# Tuning a nanobody against a MIP18 family-like protein

The target is a MIP18 family-like domain-containing protein.

Target sequence: MAGEDELLAALRQVYDPEVGINVVDLGLIYGVAQRDDCVHVEMTLTTPGCPLHDTIGQAVQRALLRVPGVARSEVELVWDPPWTPLMITDAGKRELGWA

Starting nanobody, numbered sequentially rather than by an antibody scheme: QVQLVESGGGSVQAGGSLRLSCAASGSISSIEWLGWFRQAPGKEREGVAALLVATRGTYYANSVKGRFTVSLDNAKNTVYLQMNSLKPEDTALYYCAALPRVRDGDGRSLLEFYWGQGTQVTVSA

Backbone model:
């Protein structure tokens, strides 16, 4: 089984191409669950119906598959609750220069 | 260019109420999100409440849910934060925030937050 810190580190390598901040620090990751060698990620995007959703989802899948102990990955895009600016992490705030 | 001016801060005893106002002016037609953030001494700025202008949907941090209400008066271009059942932990400098959706030449939506200067809220036990 992969460590949670390793999974999050992999997800931090995936950037939202419209905003230019990684998906973790932008607050797009709603959940990460692991069963054996399969990782399931529940996430959203800043804009519903974005034509880039397949691209971002595939990048997340590939990033997770690079983690040792992960043989399968699944990404579920969800829209409820919608993303809000309240979801940006402390690290994301520092990248934006507010803190 | 967006200008935000907060008012309504002050001192109140725990259990009390305050209403903050934020008047928006300038290039405000493209504002997508309006909201409130706060910063207590020694802490990072944290989100309190947000309003999606297109739908009037409102969203809150768990720590204020059920006690605070964000609203928008379009005629006055003013966003409000009604704060009820105040606690000492709510003591902070409260900032109004605006997030317009602005596309650059590549079609990217940049996170360009506009901030007011802040209004102090102090809640005594």
């Amino acid at each position: 089984m992969a460590g949670e810190d390793e999974l999050l580190a992999a997800l931090r390598q995936v950037y939202d191409p419209e905003v230019g901040i990684n998906v973790v620090d932008l607050g797009l990751i709603y959940g990460v669950a692991q069963r054996d060698d399969c990782v399931h990620v529940e996430m959203t995007l800043t804009t519903p119906g974005c034509p880039l959703h397949d691209t971002i989802g595939q990048a997340v899948q590939r990033a997770l598959l690079r983690v040792p102990g992960v043989a399968r990955s699944e990404v579920e895009l969800v829209w409820d609750p919608p993303w809000t600016p309240l979801m940006i992490t402390d690290a994301g705030k520092r990248e934006l220069g507010w803190a | 260019q967006v200008q935000l001016v907060e008012s309504g801060g002050g001192s109140v005893q725990a259990g009390g109420s305050l209403r903050l106002s934020c008047a928006a002016s300038g290039s405000i037609s493209s504002i997508e999100w309006l909201g409130w953030f706060r910063q207590a001494p020694g802490k990072e700025r944290e989100g309190v409440a947000a309003l999606l202008v297109a739908t009037r949907g409102t969203y809150y941090a768990n720590s204020v849910k059920g006690r605070f209400t964000v609203s928008l008066d379009n005629a006055k271009n003013t966003v409000y934060l009604q704060m009820n059942s105040l606690k000492p932990e709510d003591t902070a400098l409260y900032y109004c925030a605006a997030l317009p959706r602005v596309r650059d030449g590549d079609g990217r939506s940049l996170l360009e937050f506009y901030w007011g200067q802040g209004t102090q809220v102090t809640v005594s036990a």

All structures and binding effects here come from computation, not measurement.

## Trial 1: S109L/F113Y

The thing to know about S109L/F113Y is that it is predicted to weaken binding greatly. In the starting binder's CDR3 loop, S109 makes a backbone hydrogen bond with target E18, while F113 rests against target P85 and W98. The variant cannot be placed reliably, so the separate effects of leucine's bulk and tyrosine's hydroxyl are unknown.

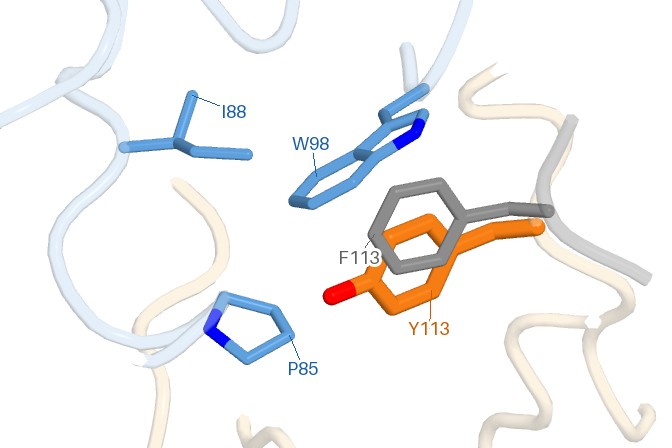
F113Y, with the old side chain in gray, the new one in orange, and target P85, I88 and W98 in blue. Throughout, dashed lines are the polar contacts of just the one model drawn; a bond that most other predictions lack is treated as absent in the text.

## Trial 2: Y59E/R101H

Y59E/R101H seems to hurt predicted binding badly, leaving no dependable pose. The binder's Y59, in CDR2, lies against target P82 and T84, whereas R101 has no stable partner. Trading an aromatic ring for a charge beside proline is a plausible cost, though not an isolated one.

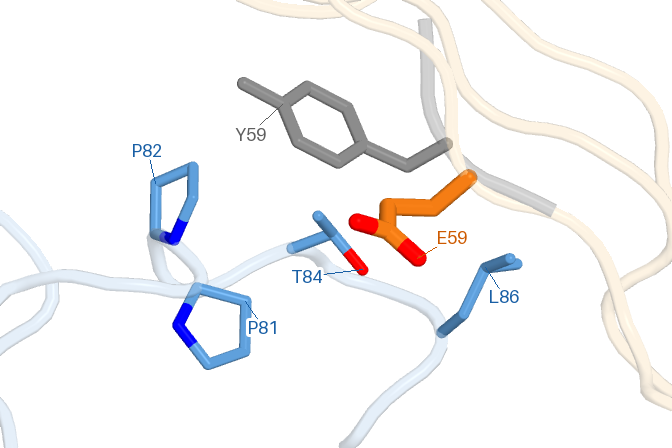
Y59E beside target P81, P82, T84 and L86.

## Trial 3: R101H/S109D

In the R101H/S109D variant, predicted recognition of the target is about unchanged. Binder position 101 stays unengaged, D109 drops serine's backbone bond to target E18, and neighboring R108 loses its E18 contact too. This early hold on E18 may be worth little. The starting design remains the running best.

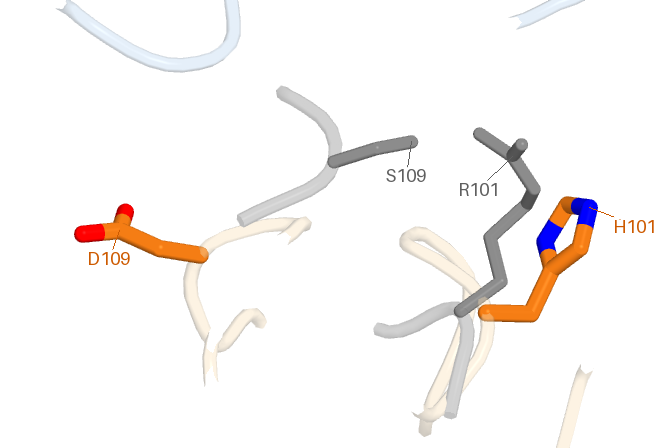
R101H/S109D, with the old binder laid onto the new pose and no target residue near enough to draw.

## Trial 4: W33F/F113S

W33F/F113S is predicted to weaken the interaction sharply. In the running best, W33 of CDR1 covers target T84 and P85, and F113 also meets that proline. Shrinking both side chains may remove too much packing, but there is no trustworthy pose to confirm it.

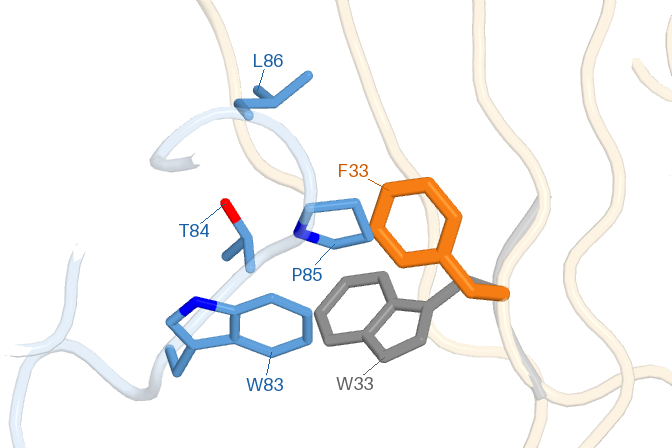
W33F laid onto the earlier pose, near target W83, T84, P85 and L86.

## Trial 5: L52Y/L110V

The verdict on L52Y/L110V is that it seems to help predicted binding. Binder position 52 has no lasting contact before or after, while V110 settles against target E18, which leucine only grazed.

The CDR3 contacts also reorganize. R101 gains a salt bridge to target E18, and L111 takes over the backbone bond from S109, while R108 leaves E18 and L111 leaves target L96. The new charge pairing may explain the gain, though neither substitution can be credited alone. Both carry forward into the running best.

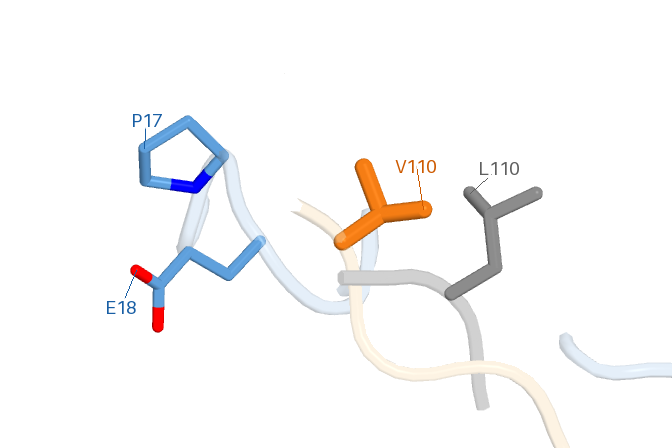
L110V beside target P17 and E18.

## Trial 6: W33L/S109N

With W33L/S109N, modelled recognition is far poorer, and no convincing complex emerges. The binder's W33 spans target W83, T84 and P85, a surface that leucine probably cannot cover. S109 only brushes target E18, although its replacement could also contribute.

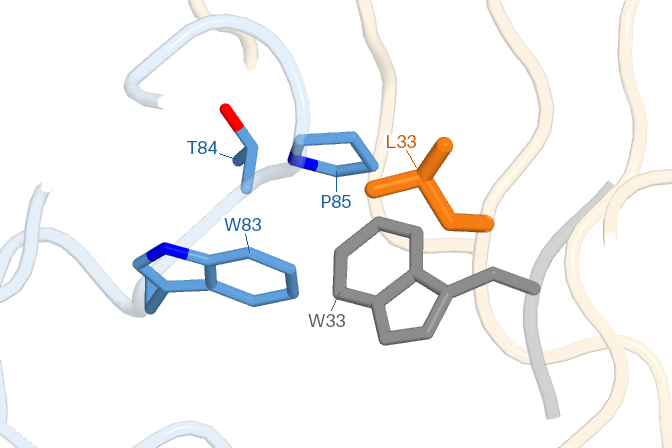
W33L with target W83, T84 and P85.

## Trial 7: L99S/L111Y

The main point about L99S/L111Y is a large predicted loss of binding. Serine gives up the binder's L99 contact with target W83. Y111 reaches that tryptophan and still touches target V19, but loses the backbone bond to E18. Binder E44 also stops packing against target D90. The added aromatic contact apparently cannot repay these losses.

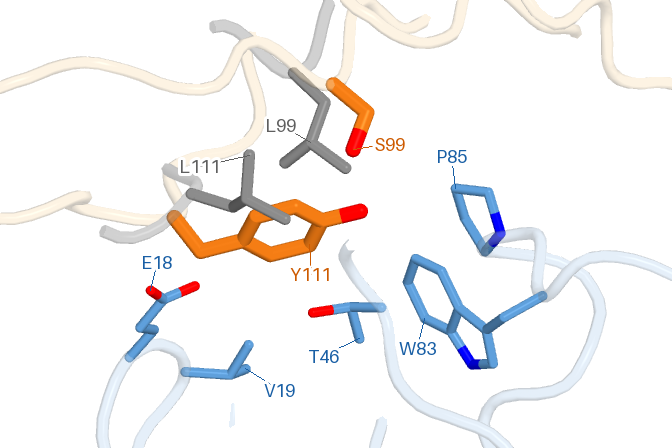
L99S/L111Y among target E18, V19, T46, W83 and P85.

## Trial 8: A50M/R101S

A50M/R101S looks very harmful to predicted binding. Methionine keeps alanine's contact with target L86 and extends to P85, and binder L111 gains target W83. However, serine loses R101's salt bridge to target E18 and its hydrogen bond to T47. Binder V110 and L111 also release E18, and F113 leaves target I88. Extra nonpolar contact seems a poor exchange for that polar network.

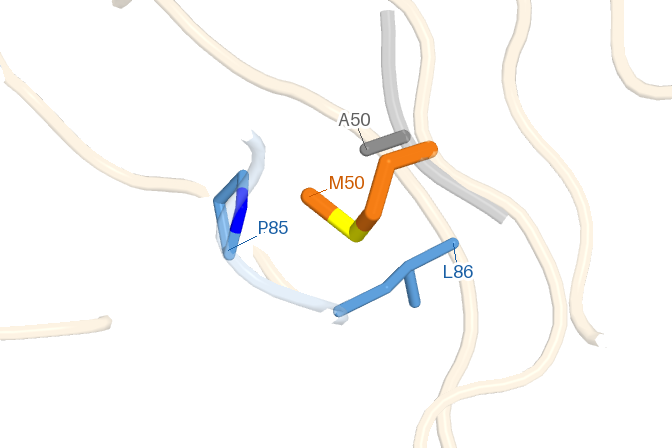
A50M beside target P85 and L86.

## Trial 9: A50K/L99W

In the A50K/L99W variant, computed recognition is much worse. Binder A50 sits against target L86, and L99 against target W83. Lysine may put a charge on a nonpolar patch and tryptophan may crowd its neighbors, but without a reliable pose these remain guesses.

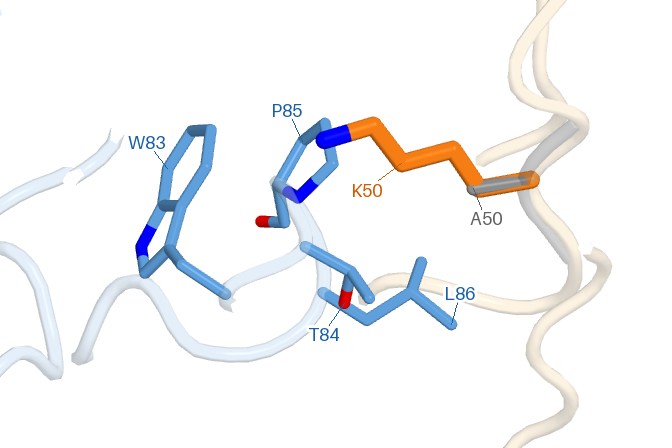
A50K laid onto the earlier pose, near target W83, T84, P85 and L86.

## Trial 10: L99E/S109E

L99E/S109E is expected to weaken the interaction severely, and its placement is uncertain. One glutamate replaces the leucine touching target W83, and the other replaces a serine at the edge of target E18. Lost hydrophobic packing and repulsion between acids are both possible.

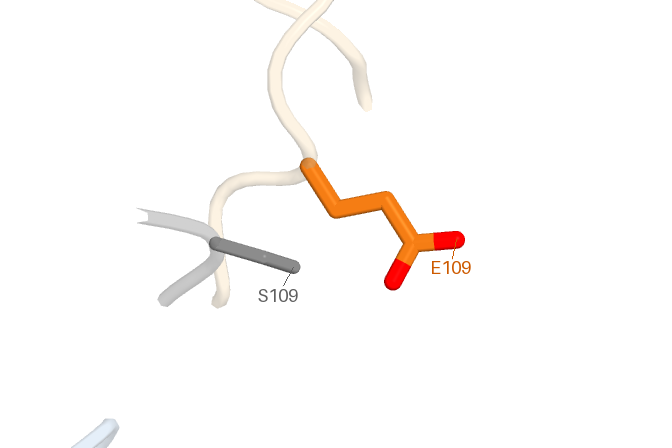
S109E, with no target residue close enough to draw.

## Trial 11: Y59I/L111H

The reading on Y59I/L111H is that predicted binding suffers heavily. Isoleucine removes the ring lying on target P82 and T84, while histidine puts a more polar group where leucine meets target V19. Either could spoil the fit, and no credible pose separates them.

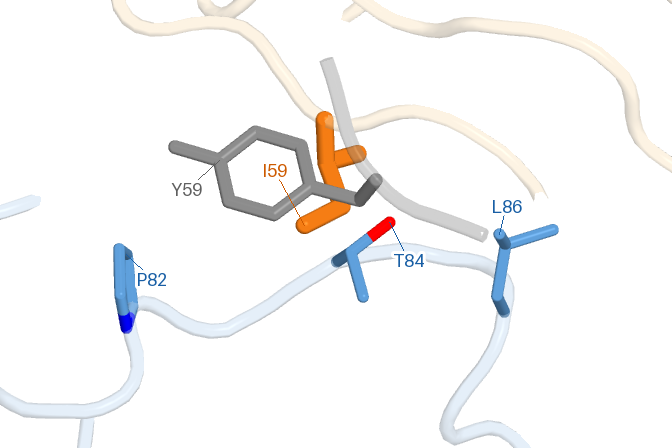
Y59I with target P82, T84 and L86.

## Trial 12: V110H/F113Y

For V110H/F113Y, predicted recognition is far poorer, with no settled binding geometry. In the running best, V110 touches target E18, and F113 nestles among target P85, I88 and W98. Both variants containing F113Y have now fared badly, suggesting little room for a longer aromatic side chain, though each carries another substitution.

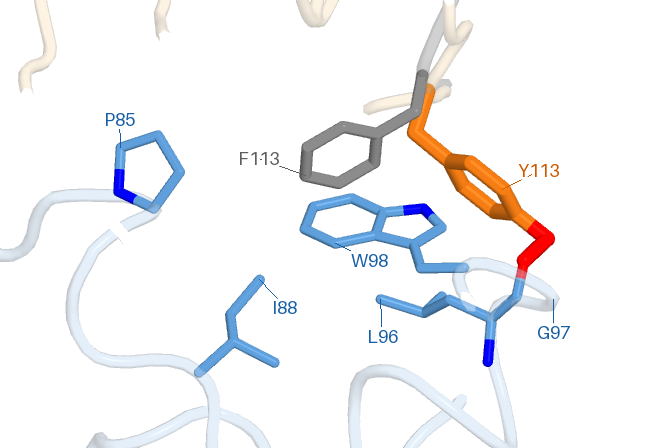
F113Y among target P85, I88, L96, G97 and W98.

## Trial 13: S109R/V110N

What matters about S109R/V110N is that it greatly weakens the modelled interaction. R109 gains a backbone bond with target E18 and a hydrogen bond to T47, while N110 loses valine's packing. Meanwhile, binder R101 loses its links to E18 and T47, and L111 loses its backbone bond while gaining target L96. The new arginine seems to displace a better arrangement without replacing its salt bridge.

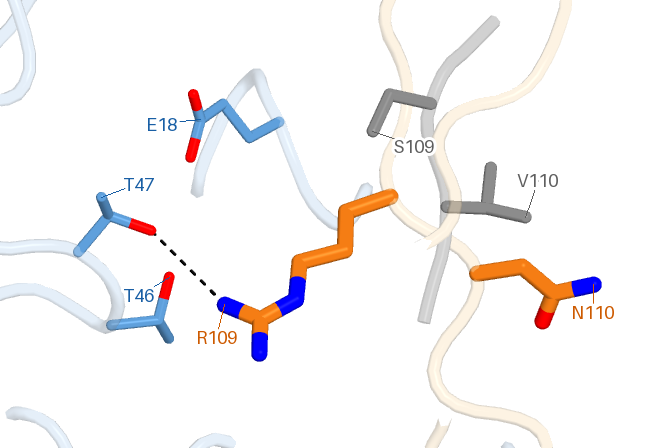
S109R/V110N near target E18, T46 and T47, with the old binder laid onto the new pose.

## Trial 14: R101A/F113T

R101A/F113T seems to hurt predicted binding. Alanine cannot keep arginine's bonds to target E18 and T47, and binder V110 and L111 let go of E18 as the pose shifts. T113 gives up target P85 and I88 but adds a hydrogen bond to W98, while binder L99 gains P85 and W98. Those gains may cushion the loss of arginine.

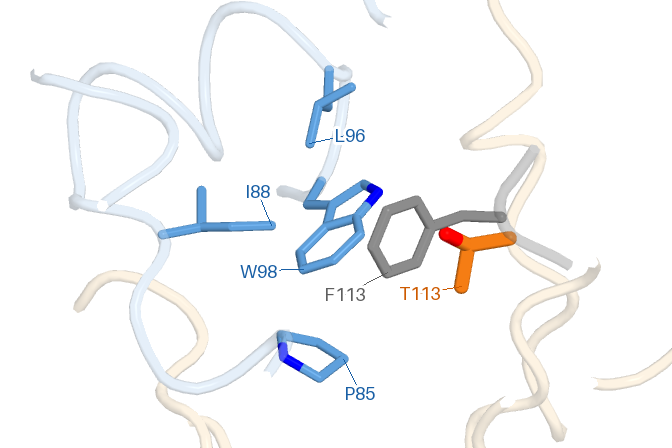
F113T with target P85, I88, L96 and W98.

## Trial 15: R101N/L111N

In the R101N/L111N variant, predicted recognition falls steeply. Asparagine lacks the reach and charge that binder R101 offers target E18, and the nonpolar surface that L111 offers target V19. The complex is too uncertain to show which matters more.

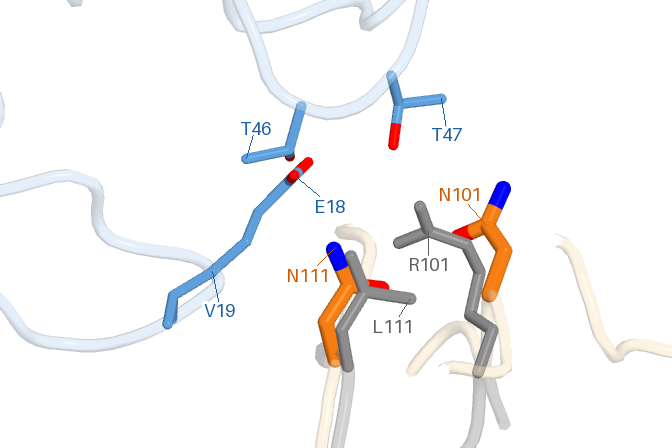
R101N/L111N near target E18, V19, T46 and T47.

## Trial 16: L111I/F113S

The thing to know about L111I/F113S is that it is predicted to strengthen the interaction. I111 preserves the backbone bond with target E18 and the packing against V19. S113 gives up phenylalanine's contacts with target P85 and I88, but still touches W98 and now hydrogen bonds to it.

Elsewhere, binder L99 picks up target P85, and framework R45 lies against target W98 and bonds to its backbone, although V110 leaves target E18. A small hydroxyl side chain may let its neighbors close in, much as in trial 14, but now with R101 retained. F113S fared badly alongside W33F in the starting design, so context appears to matter. Both substitutions join the running best.

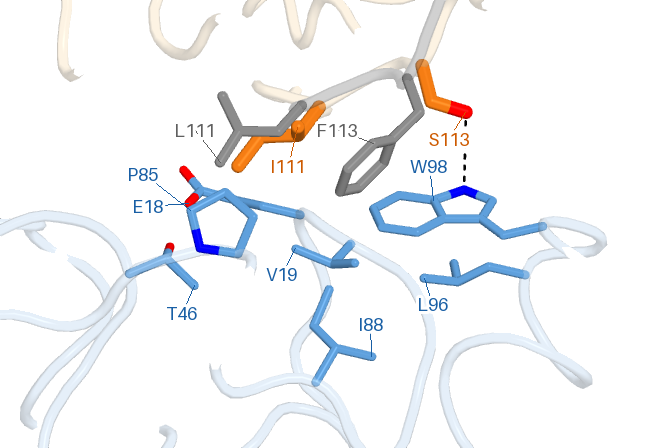
L111I/F113S with target residues including E18, V19, P85 and W98.

## Trial 17: L99I/S109G

L99I/S109G appears to reduce predicted binding. I99 keeps leucine's contacts with target P85 and W98. S109, which hydrogen bonds to target E18 in the running best, becomes a glycine whose backbone pairs with target G20, and binder I111 loses its bond to E18. Glycine's flexibility may let the loop slip.

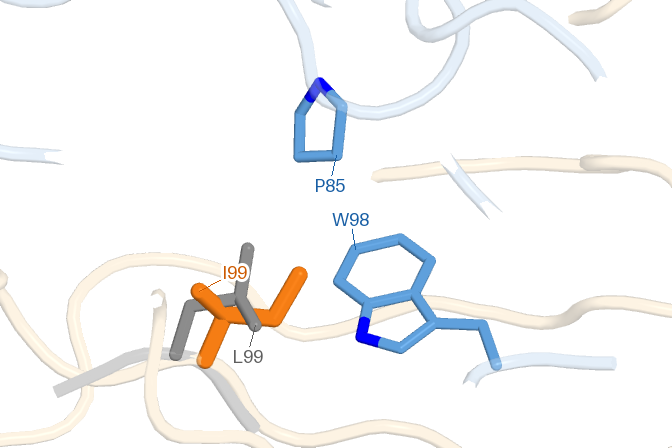
L99I beside target P85 and W98.

## Trial 18: I111K/S113V

With I111K/S113V, modelled recognition is far poorer. Lysine abandons target E18 and V19 and merely grazes L96. Valine still touches target W98 but has no hydroxyl for the hydrogen bond. Although binder V110 picks up V19, R101 and S109 lose their polar links to the target, suggesting a disturbance across CDR3.

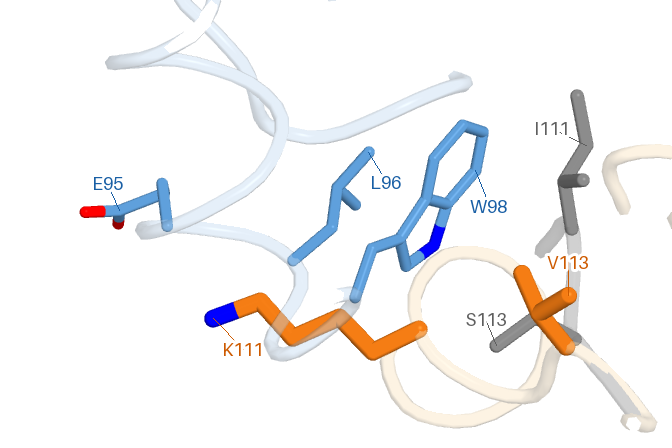
I111K/S113V near target E95, L96 and W98, with the old binder laid onto the new pose.

## Trial 19: L99I/S109N

L99I/S109N is predicted to weaken the interaction. I99 again retains target P85 and W98, while N109 loses serine's hydrogen bond and only skims target E18. Both this trial and trial 17 remove that bond and introduce isoleucine, so either change could be responsible.

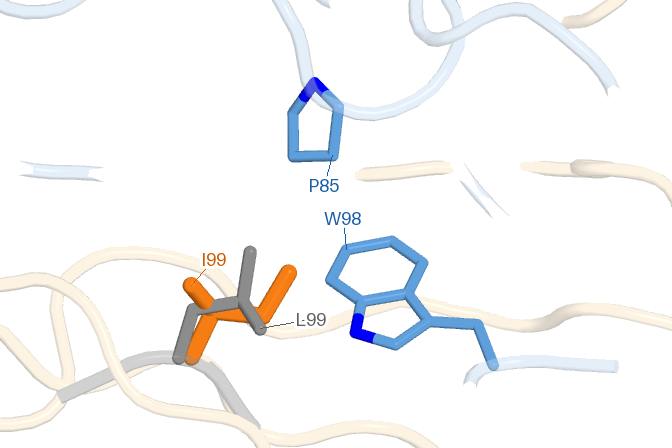
L99I with target P85 and W98.

## The resulting design: L52Y/L110V/L111I/F113S

The overall best combines trials 5 and 16, and its predicted binding is far better than the starting nanobody's.

Final sequence: QVQLVESGGGSVQAGGSLRLSCAASGSISSIEWLGWFRQAPGKEREGVAALYVATRGTYYANSVKGRFTVSLDNAKNTVYLQMNSLKPEDTALYYCAALPRVRDGDGRSVIESYWGQGTQVTVSA

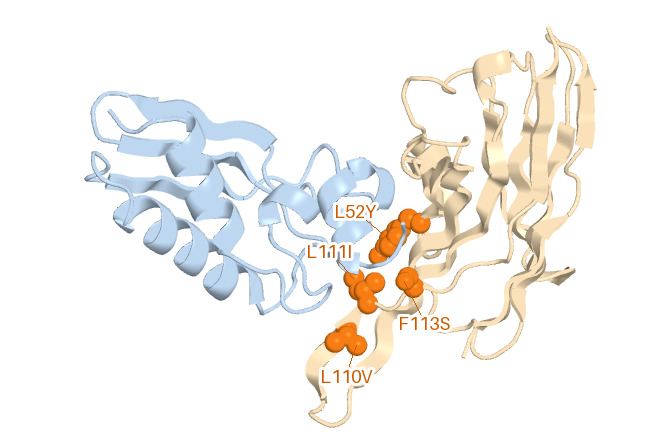
The whole final complex, with the target in pale blue, the binder in pale orange and the substituted side chains as orange spheres.

## What this target wants

The predictions favor nonpolar cover for the target's P82 to L86 stretch: aromatic W33 and Y59, small A50 and aliphatic L99 on the binder. Around target E18, they favor a positive R101 that also reaches target T47, a hydrogen-bonding S109, and leucine or isoleucine at 111 to meet target V19 while its backbone pairs with E18.

Target W98 is held by binder F37, R45, L99 and W115, with a small hydroxyl side chain at 113 favored in combination with I111. Framework E44 adds a salt bridge to target R94.

Since substitutions come in pairs, individual blame is tentative. Still, the predictions argue against shrinking the binder's aromatics at 33 and 59, placing charges at 50, 99 or 111, using tyrosine at 113, or gaining new contacts at the expense of R101's salt bridge to target E18.